Minibinder mutations against a Streptomyces winged helix-turn-helix regulator

The target is a winged helix-turn-helix transcriptional regulator from Streptomyces, or possibly one domain of it.

Target sequence: MTGAGAGCAVRYDSPIPPYQQIAAEVVRDIESGAPAVDRPVPSESALIQRWGVARDTARRAVRHLRDQGYVYTVPQRGTYVRERSSEADES

Starting binder sequence: MSEEERDALFNKLLYEEFGDMPAPEGEPKMSEEEYQAALAELKKDYIDVVLDPNASPEEKDNISSFGDYVWDAGMRLKRKAREAAAQ

Here is the predicted structure of the unmutated complex.
């Protein structure tokens, strides 16, 4: 289960933009409990290193996570996993 | 360096860093008062961290994330104002 590179590659054949693919993988990690609530999420630099993407792509991924309510940003402290209530997302 | 020079440098660095980011969609995430407070706080730290060769990668990542958060908030408020004026 700990194969190198598995789940860390952008799929170029997908209609889903790279930043959304990256964000989805981070969401999977958050939902599995690692990182846990109030722990740091991968930074822009960490995302660049892990996925080999441009800074702009990594930034868009973090922005996407924030917009979806999975993370929050604390001045001078960084971006952290947000405590979520699972009840609000019914459509 | 004077406050005026710091303000000019801050704006230059911000536009260089975030000016090409796509406009966000969606409702503003903060009031204009909250935005002004966040912008003032960013201004104090942004130059010091971005231009400090001794700042850690973590510090630079933190200020980049905070910068994007503030920039995004400001763009949402500006977009809402433009949409209201256009309707």
């Amino acid at each position: 289960m700990t194969g190198a590179g598995a789940g860390c590659a952008v799929r170029y054949d997908s209609p889903i933009p790279p930043y959304q693919q990256i964000a989805a993988e981070v969401v999977r990690d958050i939902e599995s409990g690692a990182p846990a609530v109030d722990r740091p999420v991968p930074s822009e630099s960490a995302l660049i290193q892990r996925w080999g993407v441009a800074r702009d792509t990594a930034r868009r991924a973090v922005r996407h996570l924030r917009d979806q309510g999975y993370v929050y940003t604390v001045p001078q402290r960084g971006t952290y996993v947000r405590e979520r209530s699972s009840e609000a997302d019914e459509s | 360096m004077s406050e005026e020079e710091r303000d000019a440098l801050f704006n230059k660095l911000l536009y260089e860093e975030f000016g090409d980011m796509p406009a966000p969609e969606g409702e503003p995430k903060m009031s204009e008062e909250e935005y002004q407070a966040a912008l003032a706080e960013l201004k104090k730290d942004y130059i010091d961290v971005v231009l400090d060769p001794n700042a850690s990668p973590e510090e630079k990542d933190n200020i980049s994330s905070f910068g994007d958060y503030v920039w995004d908030a400001g763009m949402r408020l500006k977009r809402k104002a433009r949409e209201a004026a256009a309707q």

Every structure and outcome here reflects a computer prediction of the interface, and none comes from a lab measurement.

The first design carries D68M, in the binder's third helix, and ranks better than the starting sequence. Asp68 lies against the target's Arg59 and forms salt bridges with Arg63 and Arg66. Methionine gives up the bridges and packs against Arg59 and Arg63, which suggests that the hydrocarbon stems of these arginines suit a flexible nonpolar partner. Meanwhile, binder Met21 shifts from target Arg63 to Asp56, and binder Asn62 leaves target Gly78. This design becomes the running best.

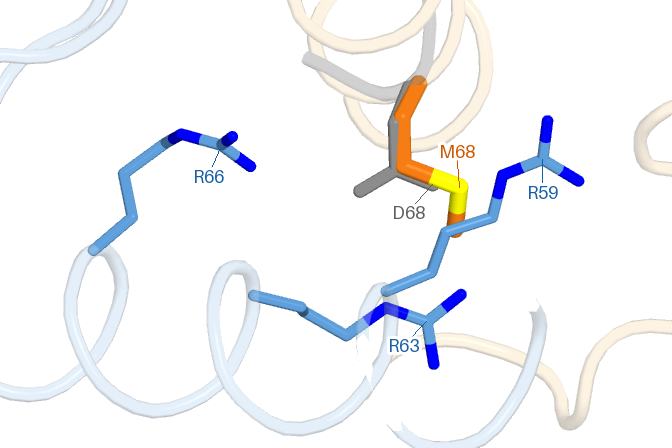
D68M beside target Arg59, Arg63 and Arg66, with the old side chain in gray, the new one in orange and target residues in blue. Throughout, dashed lines are the polar contacts of just the one model drawn; the discussion ignores those that don't recur across predictions.

Adding S65E, also in the third helix, brings a predicted gain. Ser65 only grazes the target's Arg66, Thr73 and Thr79. The longer glutamate packs against target Glu44 and hydrogen bonds to its backbone and to Thr79. These contacts appear to outweigh the cost of bringing like charges together, and Glu65 joins Met68 in the running best.

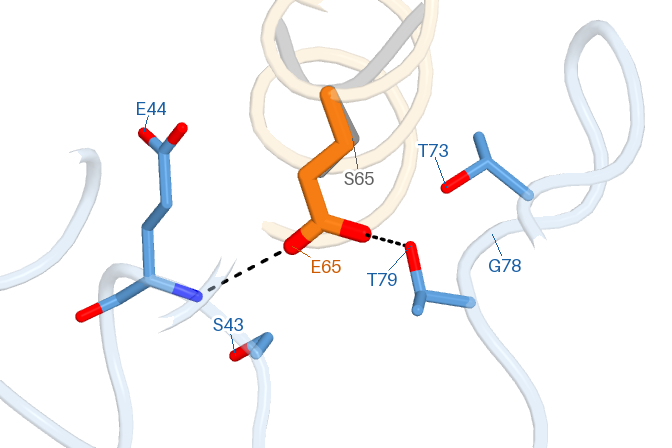
S65E with target Ser43, Glu44, Thr73, Gly78 and Thr79.

Next door, S64A comes out ahead in the prediction. Ser64 hydrogen bonds to the target's Glu44 and Arg59, whereas alanine makes only slight contact with either. The contacts do not explain the gain, though alanine's stronger preference for helices may contribute. The running best now carries D68M, S65E and S64A.

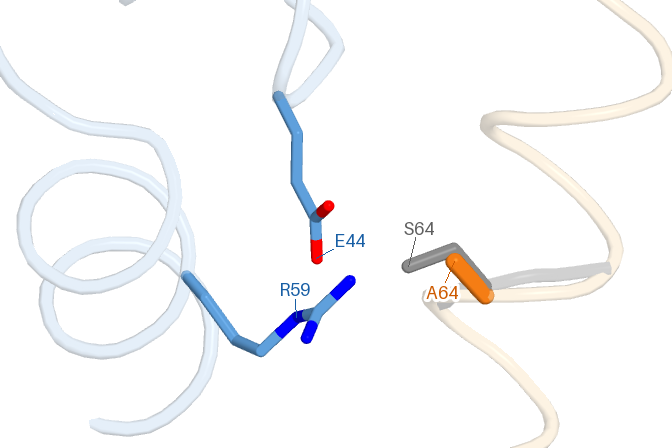
S64A with target Glu44 and Arg59.

D72N ranks far worse than the running best and is dropped. Asp72, further along the third helix, forms a salt bridge with the target's Arg63. With asparagine the complex cannot be placed reliably, so there are no new contacts to compare. Asparagine is about the same size but neutral, which points to the negative charge as the important feature.

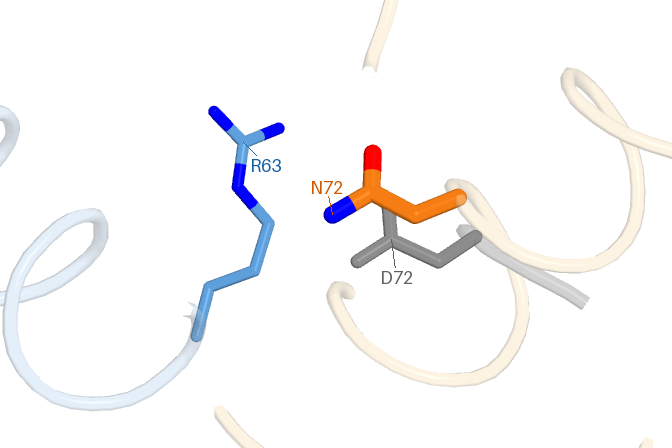
D72N with target Arg63.

D61E, in the third helix, produces a large predicted loss and is not kept. Asp61 packs against and hydrogen bonds to the target's Ser43 and Ser45, bonds to the Ser45 backbone and forms a salt bridge with Arg55, all while sitting near the like-charged Glu44. Glutamate keeps the serine contacts and adds packing and a backbone bond at Glu44, but misses Arg55. Binder Glu65 also loses its packing and backbone bond there, and binder Asn62 loses a contact with target Gly78 that is present in the running best. The extra length seems to upset a closely fitted network.

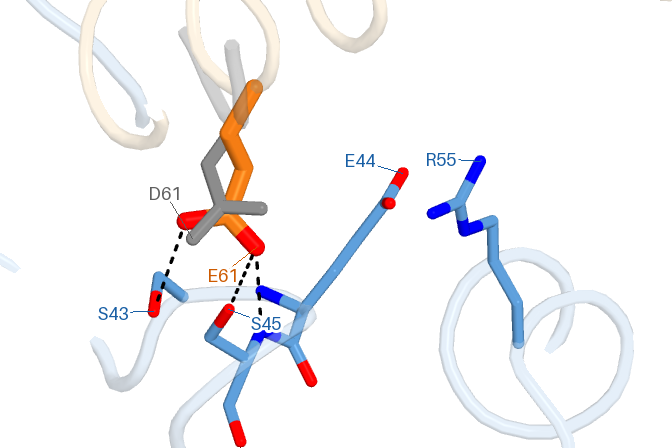
D61E with target Ser43, Glu44, Ser45 and Arg55.

P22E, in the loop after the binder's first helix, is predicted to be tolerated, with no real change in rank. Pro22 rests against the target's Arg60, and glutamate replaces that packing with a salt bridge. The hydrogen bond from the binder's backbone to target Arg63 survives. The exchange looks roughly even, and the running best keeps proline.

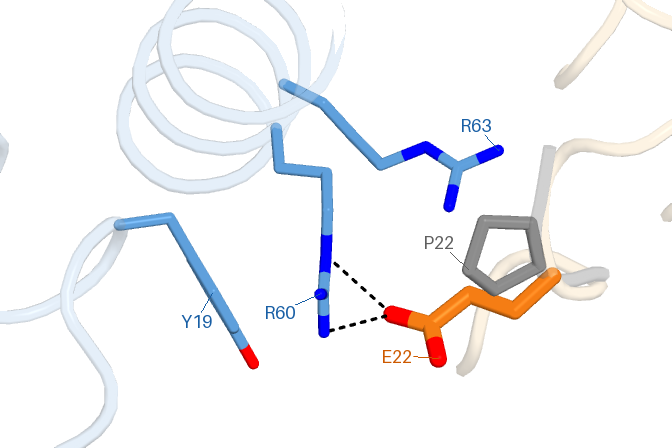
P22E with target Tyr19, Arg60 and Arg63.

For K29V, later in the same loop, the predicted effect is neutral. Lys29 forms a salt bridge with the target's Asp67 in the starting design but only brushes it in the running best, and valine has no lasting contact with the target. There is apparently little to lose here. The mutation is not carried forward.

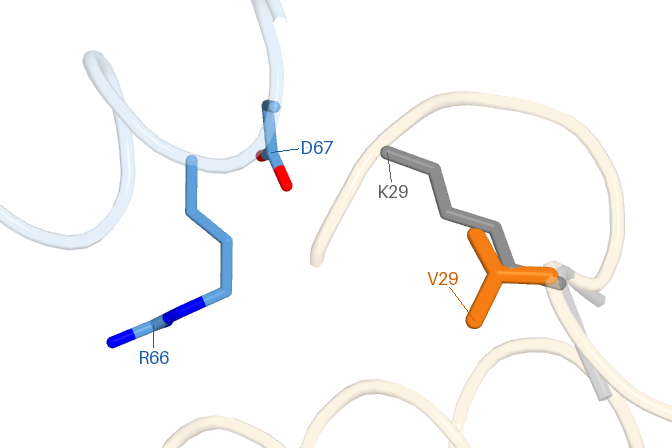
K29V with target Arg66 and Asp67.

D72W is predicted to be severely damaging and is set aside. Tryptophan removes the charge that pairs Asp72 with the target's Arg63, and the prediction gives no dependable binding arrangement. Its bulk may add to the trouble, but the similar result with asparagine suggests that losing the charge is enough.

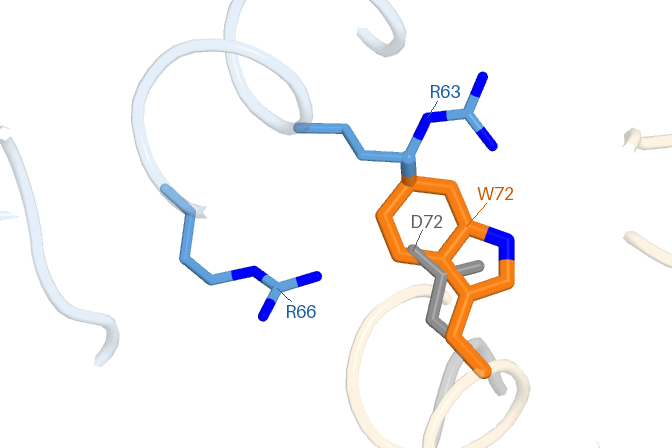
D72W with target Arg63 and Arg66.

The design with D61N falls far behind in the prediction, leaving the running best as it is. In place of aspartate's contacts with the target's Ser43, Ser45 and Arg55, asparagine makes just a hydrogen bond to the Glu44 backbone. Removing the repulsion from Glu44 evidently does not compensate. Taken with D61E, this suggests that the site needs both the charge and the short reach of aspartate.

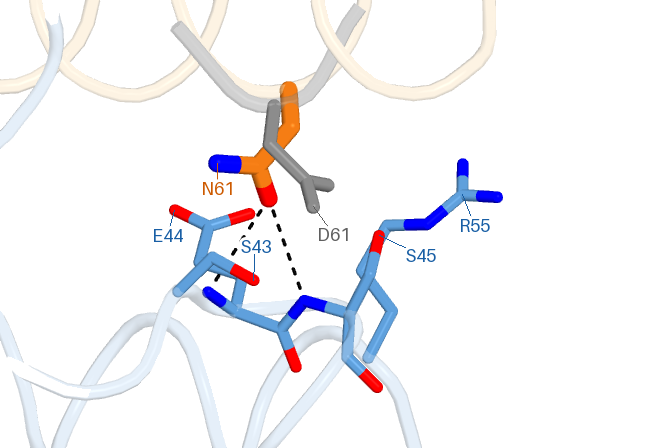
D61N with target Ser43, Glu44, Ser45 and Arg55.

F18Q, in the binder's first helix, ranks much worse and is discarded. Phe18 packs against the target's Arg59, which glutamine hardly reaches. Elsewhere, binder Ile63, Tyr69 and Asp72 gain contacts with target Gln76, Thr73 and Arg66, respectively, while binder Glu41 leaves target Pro75 and binder Asp61 loses its bridge to target Arg55. Such scattered changes suggest that the aromatic ring helps set how the whole binder sits.

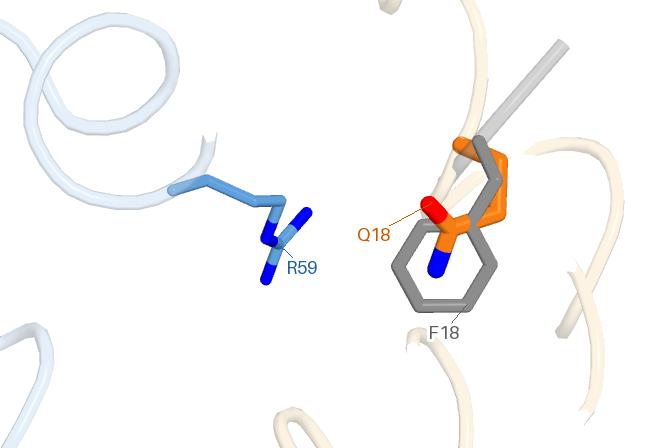
F18Q with target Arg59.

With A64K the predicted effect is strongly negative, so alanine stays. Ala64 lightly touches the target's Glu44 and Arg59. Lysine forms no salt bridge with Glu44 and only skims Arg59, and binder Pro22 comes away from target Arg60. A long, positive side chain may be hard to fit beside an arginine, consistent with the better ranks of the small serine and alanine.

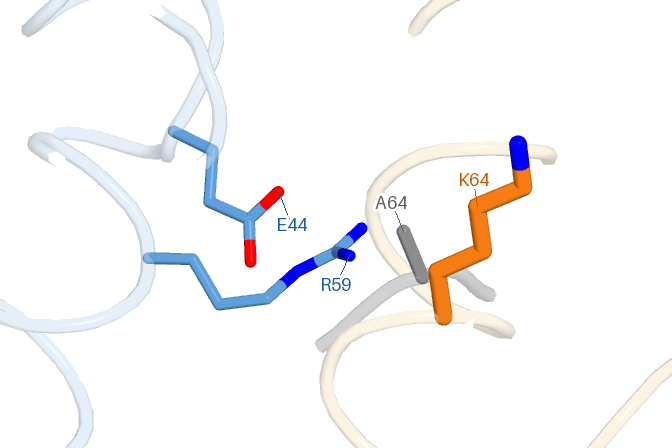
A64K with target Glu44 and Arg59.

E65W gives a large predicted loss and is not adopted. Glu65 packs on the target's Glu44 and hydrogen bonds to its backbone and to Thr79, while the tryptophan design has no trustworthy placement on the target. A rigid, bulky ring cannot accept hydrogen bonds as a carboxylate does, and it may not fit. Since glutamate also outranks serine, the likely need is for reach combined with a suitable polar tip.

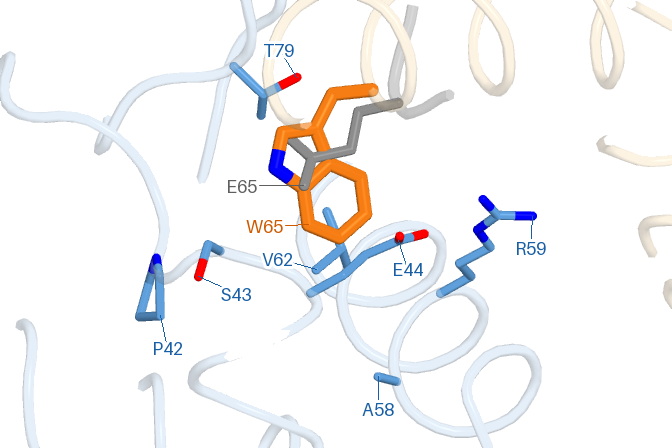
E65W with target Pro42, Ser43, Glu44, Ala58, Arg59, Val62 and Thr79.

M21V, in the loop after the first helix, comes out far behind in the prediction and is dropped. Met21 lies across the target's Asp56, Arg59 and Arg60, whereas valine makes only a glancing contact with Arg63. Binder Glu17 and Pro22 also stop packing on target Arg59 and Arg60, respectively. Both methionine and valine are nonpolar, so the difference probably lies in length and flexibility.

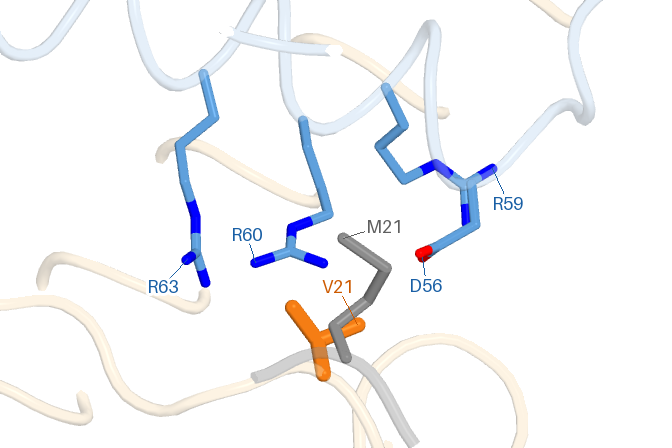
M21V with target Asp56, Arg59, Arg60 and Arg63.

F18E is predicted to be highly damaging, and the running best retains phenylalanine. Glutamate trades the ring's packing on the target's Arg59 for a salt bridge. Binder Glu17 stops packing on that arginine and pairs with target Arg55, which loses its bridge to binder Asp61, while binder Met68 gains contact with target Val62 and Arg63. As with glutamine, a polar side chain seems unable to replace the broad aromatic surface, even when its charge complements the target.

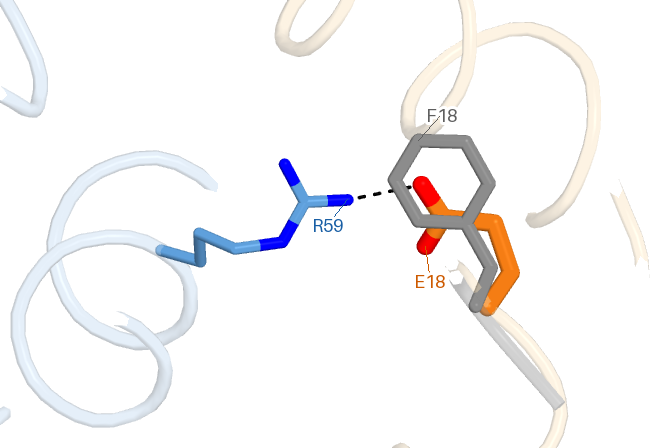
F18E with target Arg59.

D61R ranks far below the running best and is not kept. Aspartate's network with the target's Ser43, Ser45 and Arg55 gives way to a complex too uncertain to interpret. Arginine could in principle pair with target Glu44, but it is much longer and puts a positive charge near Arg55, both plausible reasons for the loss.

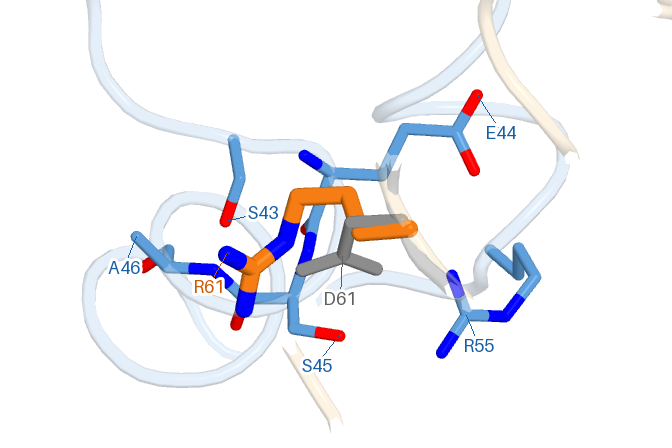
D61R laid onto the earlier design's pose, with target Ser43, Glu44, Ser45, Ala46 and Arg55.

A large predicted loss follows E17Y, in the first helix, so glutamate remains. Glu17 both packs against the target's Arg59 and forms a salt bridge with it, while Tyr17 bonds to it only through the binder's backbone. Binder Met21 and Met68 gain packing on target Arg63, and binder Glu41 swaps packing on target Pro75 for a backbone hydrogen bond to Gln76. Arg59 appears to prefer an acid at binder position 17 and a ring at position 18.

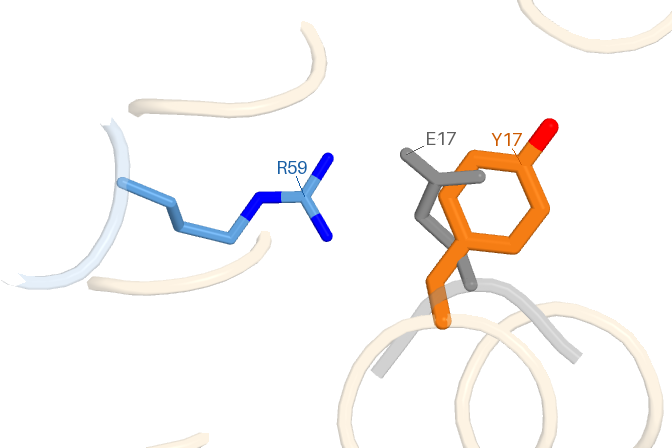
E17Y with target Arg59.

Y69D, in the third helix, comes out about level in the prediction. Tyr69 packs against the target's Arg66, and aspartate maintains that contact while adding a salt bridge. Binder Lys29 also gains a hydrogen bond to the backbone of target Asp67. The new polar contacts may simply offset the smaller surface, and the running best keeps tyrosine.

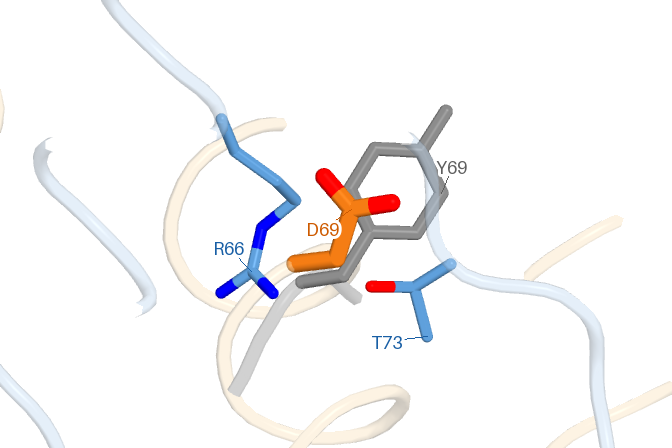
Y69D with target Arg66 and Thr73.

The predicted effect of R76A is sharply negative, and the mutation is left out. Arg76, further along the binder's third helix, forms a salt bridge with the target's Asp67, while alanine makes no stable contact. Binder Lys29 can be replaced with little effect, so Arg76 appears to be the partner that matters for this aspartate.

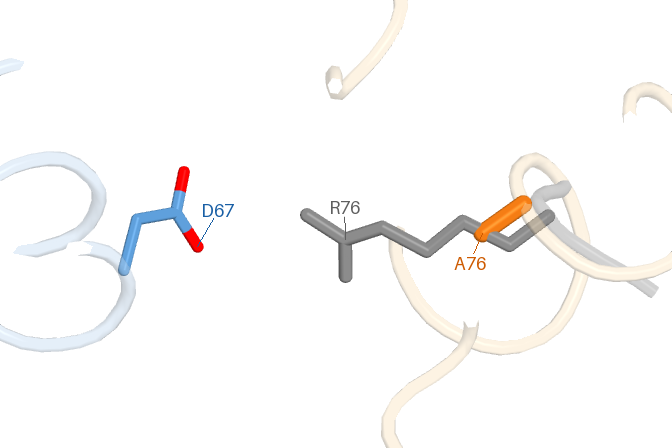
R76A with target Asp67.

D61T also ranks far worse and is discarded. Of aspartate's contacts with the target's Ser43, Ser45 and Arg55, threonine keeps only a hydrogen bond to Ser45. Binder Met21, Glu65 and Met68 lose their packing on target Arg60, Glu44 and Arg59, respectively. A short, neutral hydroxyl seems insufficient, and the spread of the losses suggests that Asp61 helps position the rest of the interface.

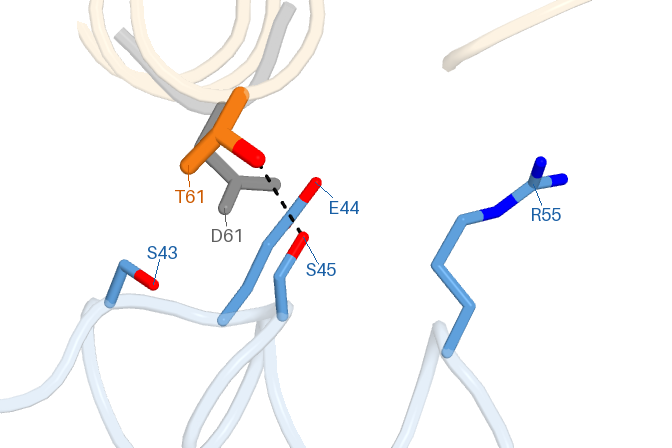
D61T with target Ser43, Glu44, Ser45 and Arg55.

The best design overall combines D68M, S65E and S64A. It ranks far better than the starting design, and its interface is predicted with confidence.

Final binder sequence: MSEEERDALFNKLLYEEFGDMPAPEGEPKMSEEEYQAALAELKKDYIDVVLDPNASPEEKDNIAEFGMYVWDAGMRLKRKAREAAAQ

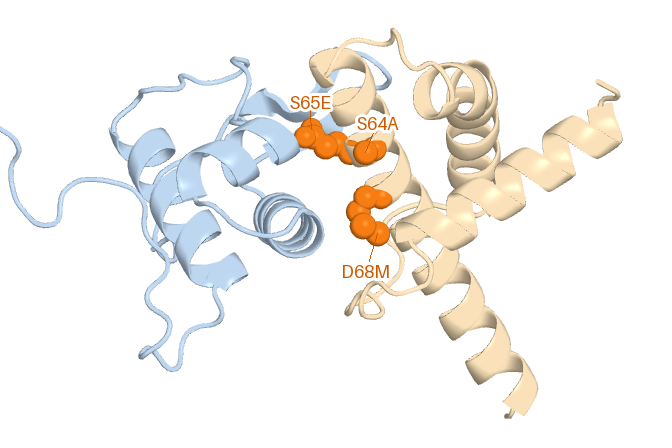
The final complex, with the target in pale blue, the binder in pale orange and the side chains that differ from the start as orange spheres.

Against this target, the predictions favor a binder that meets an arginine-rich helix with both nonpolar packing and well-placed acids. Around target Arg59, they favor an aromatic ring at binder position 18, long, flexible nonpolar side chains at 21 and 68, and glutamate at 17. Binder Asp72 supplies the negative charge for target Arg63, and binder Arg76 the positive charge for target Asp67.

Around target Ser43, Glu44 and Ser45, fit appears to matter as much as charge. Binder position 61 favors aspartate, which also reaches target Arg55, over every replacement tried. Position 65 favors glutamate, bonding to target Thr79 and the Glu44 backbone, and position 64 favors a small side chain, preferably alanine. Binder Glu41, Asp45, Asn62 and Phe66 contact the target between Thr73 and Gly78, but their importance is untested. Binder positions 22, 29 and 69 each tolerate the substitution tried.

The predictions argue against large side chains at binder positions 64 and 65, a shorter one at 21, polar replacements at 18, and any change that removes the charge at 17, 61, 72 or 76. They also caution against judging a design by its polar contacts alone, since an added salt bridge can accompany no change or a large predicted loss, and giving one up can accompany a predicted gain.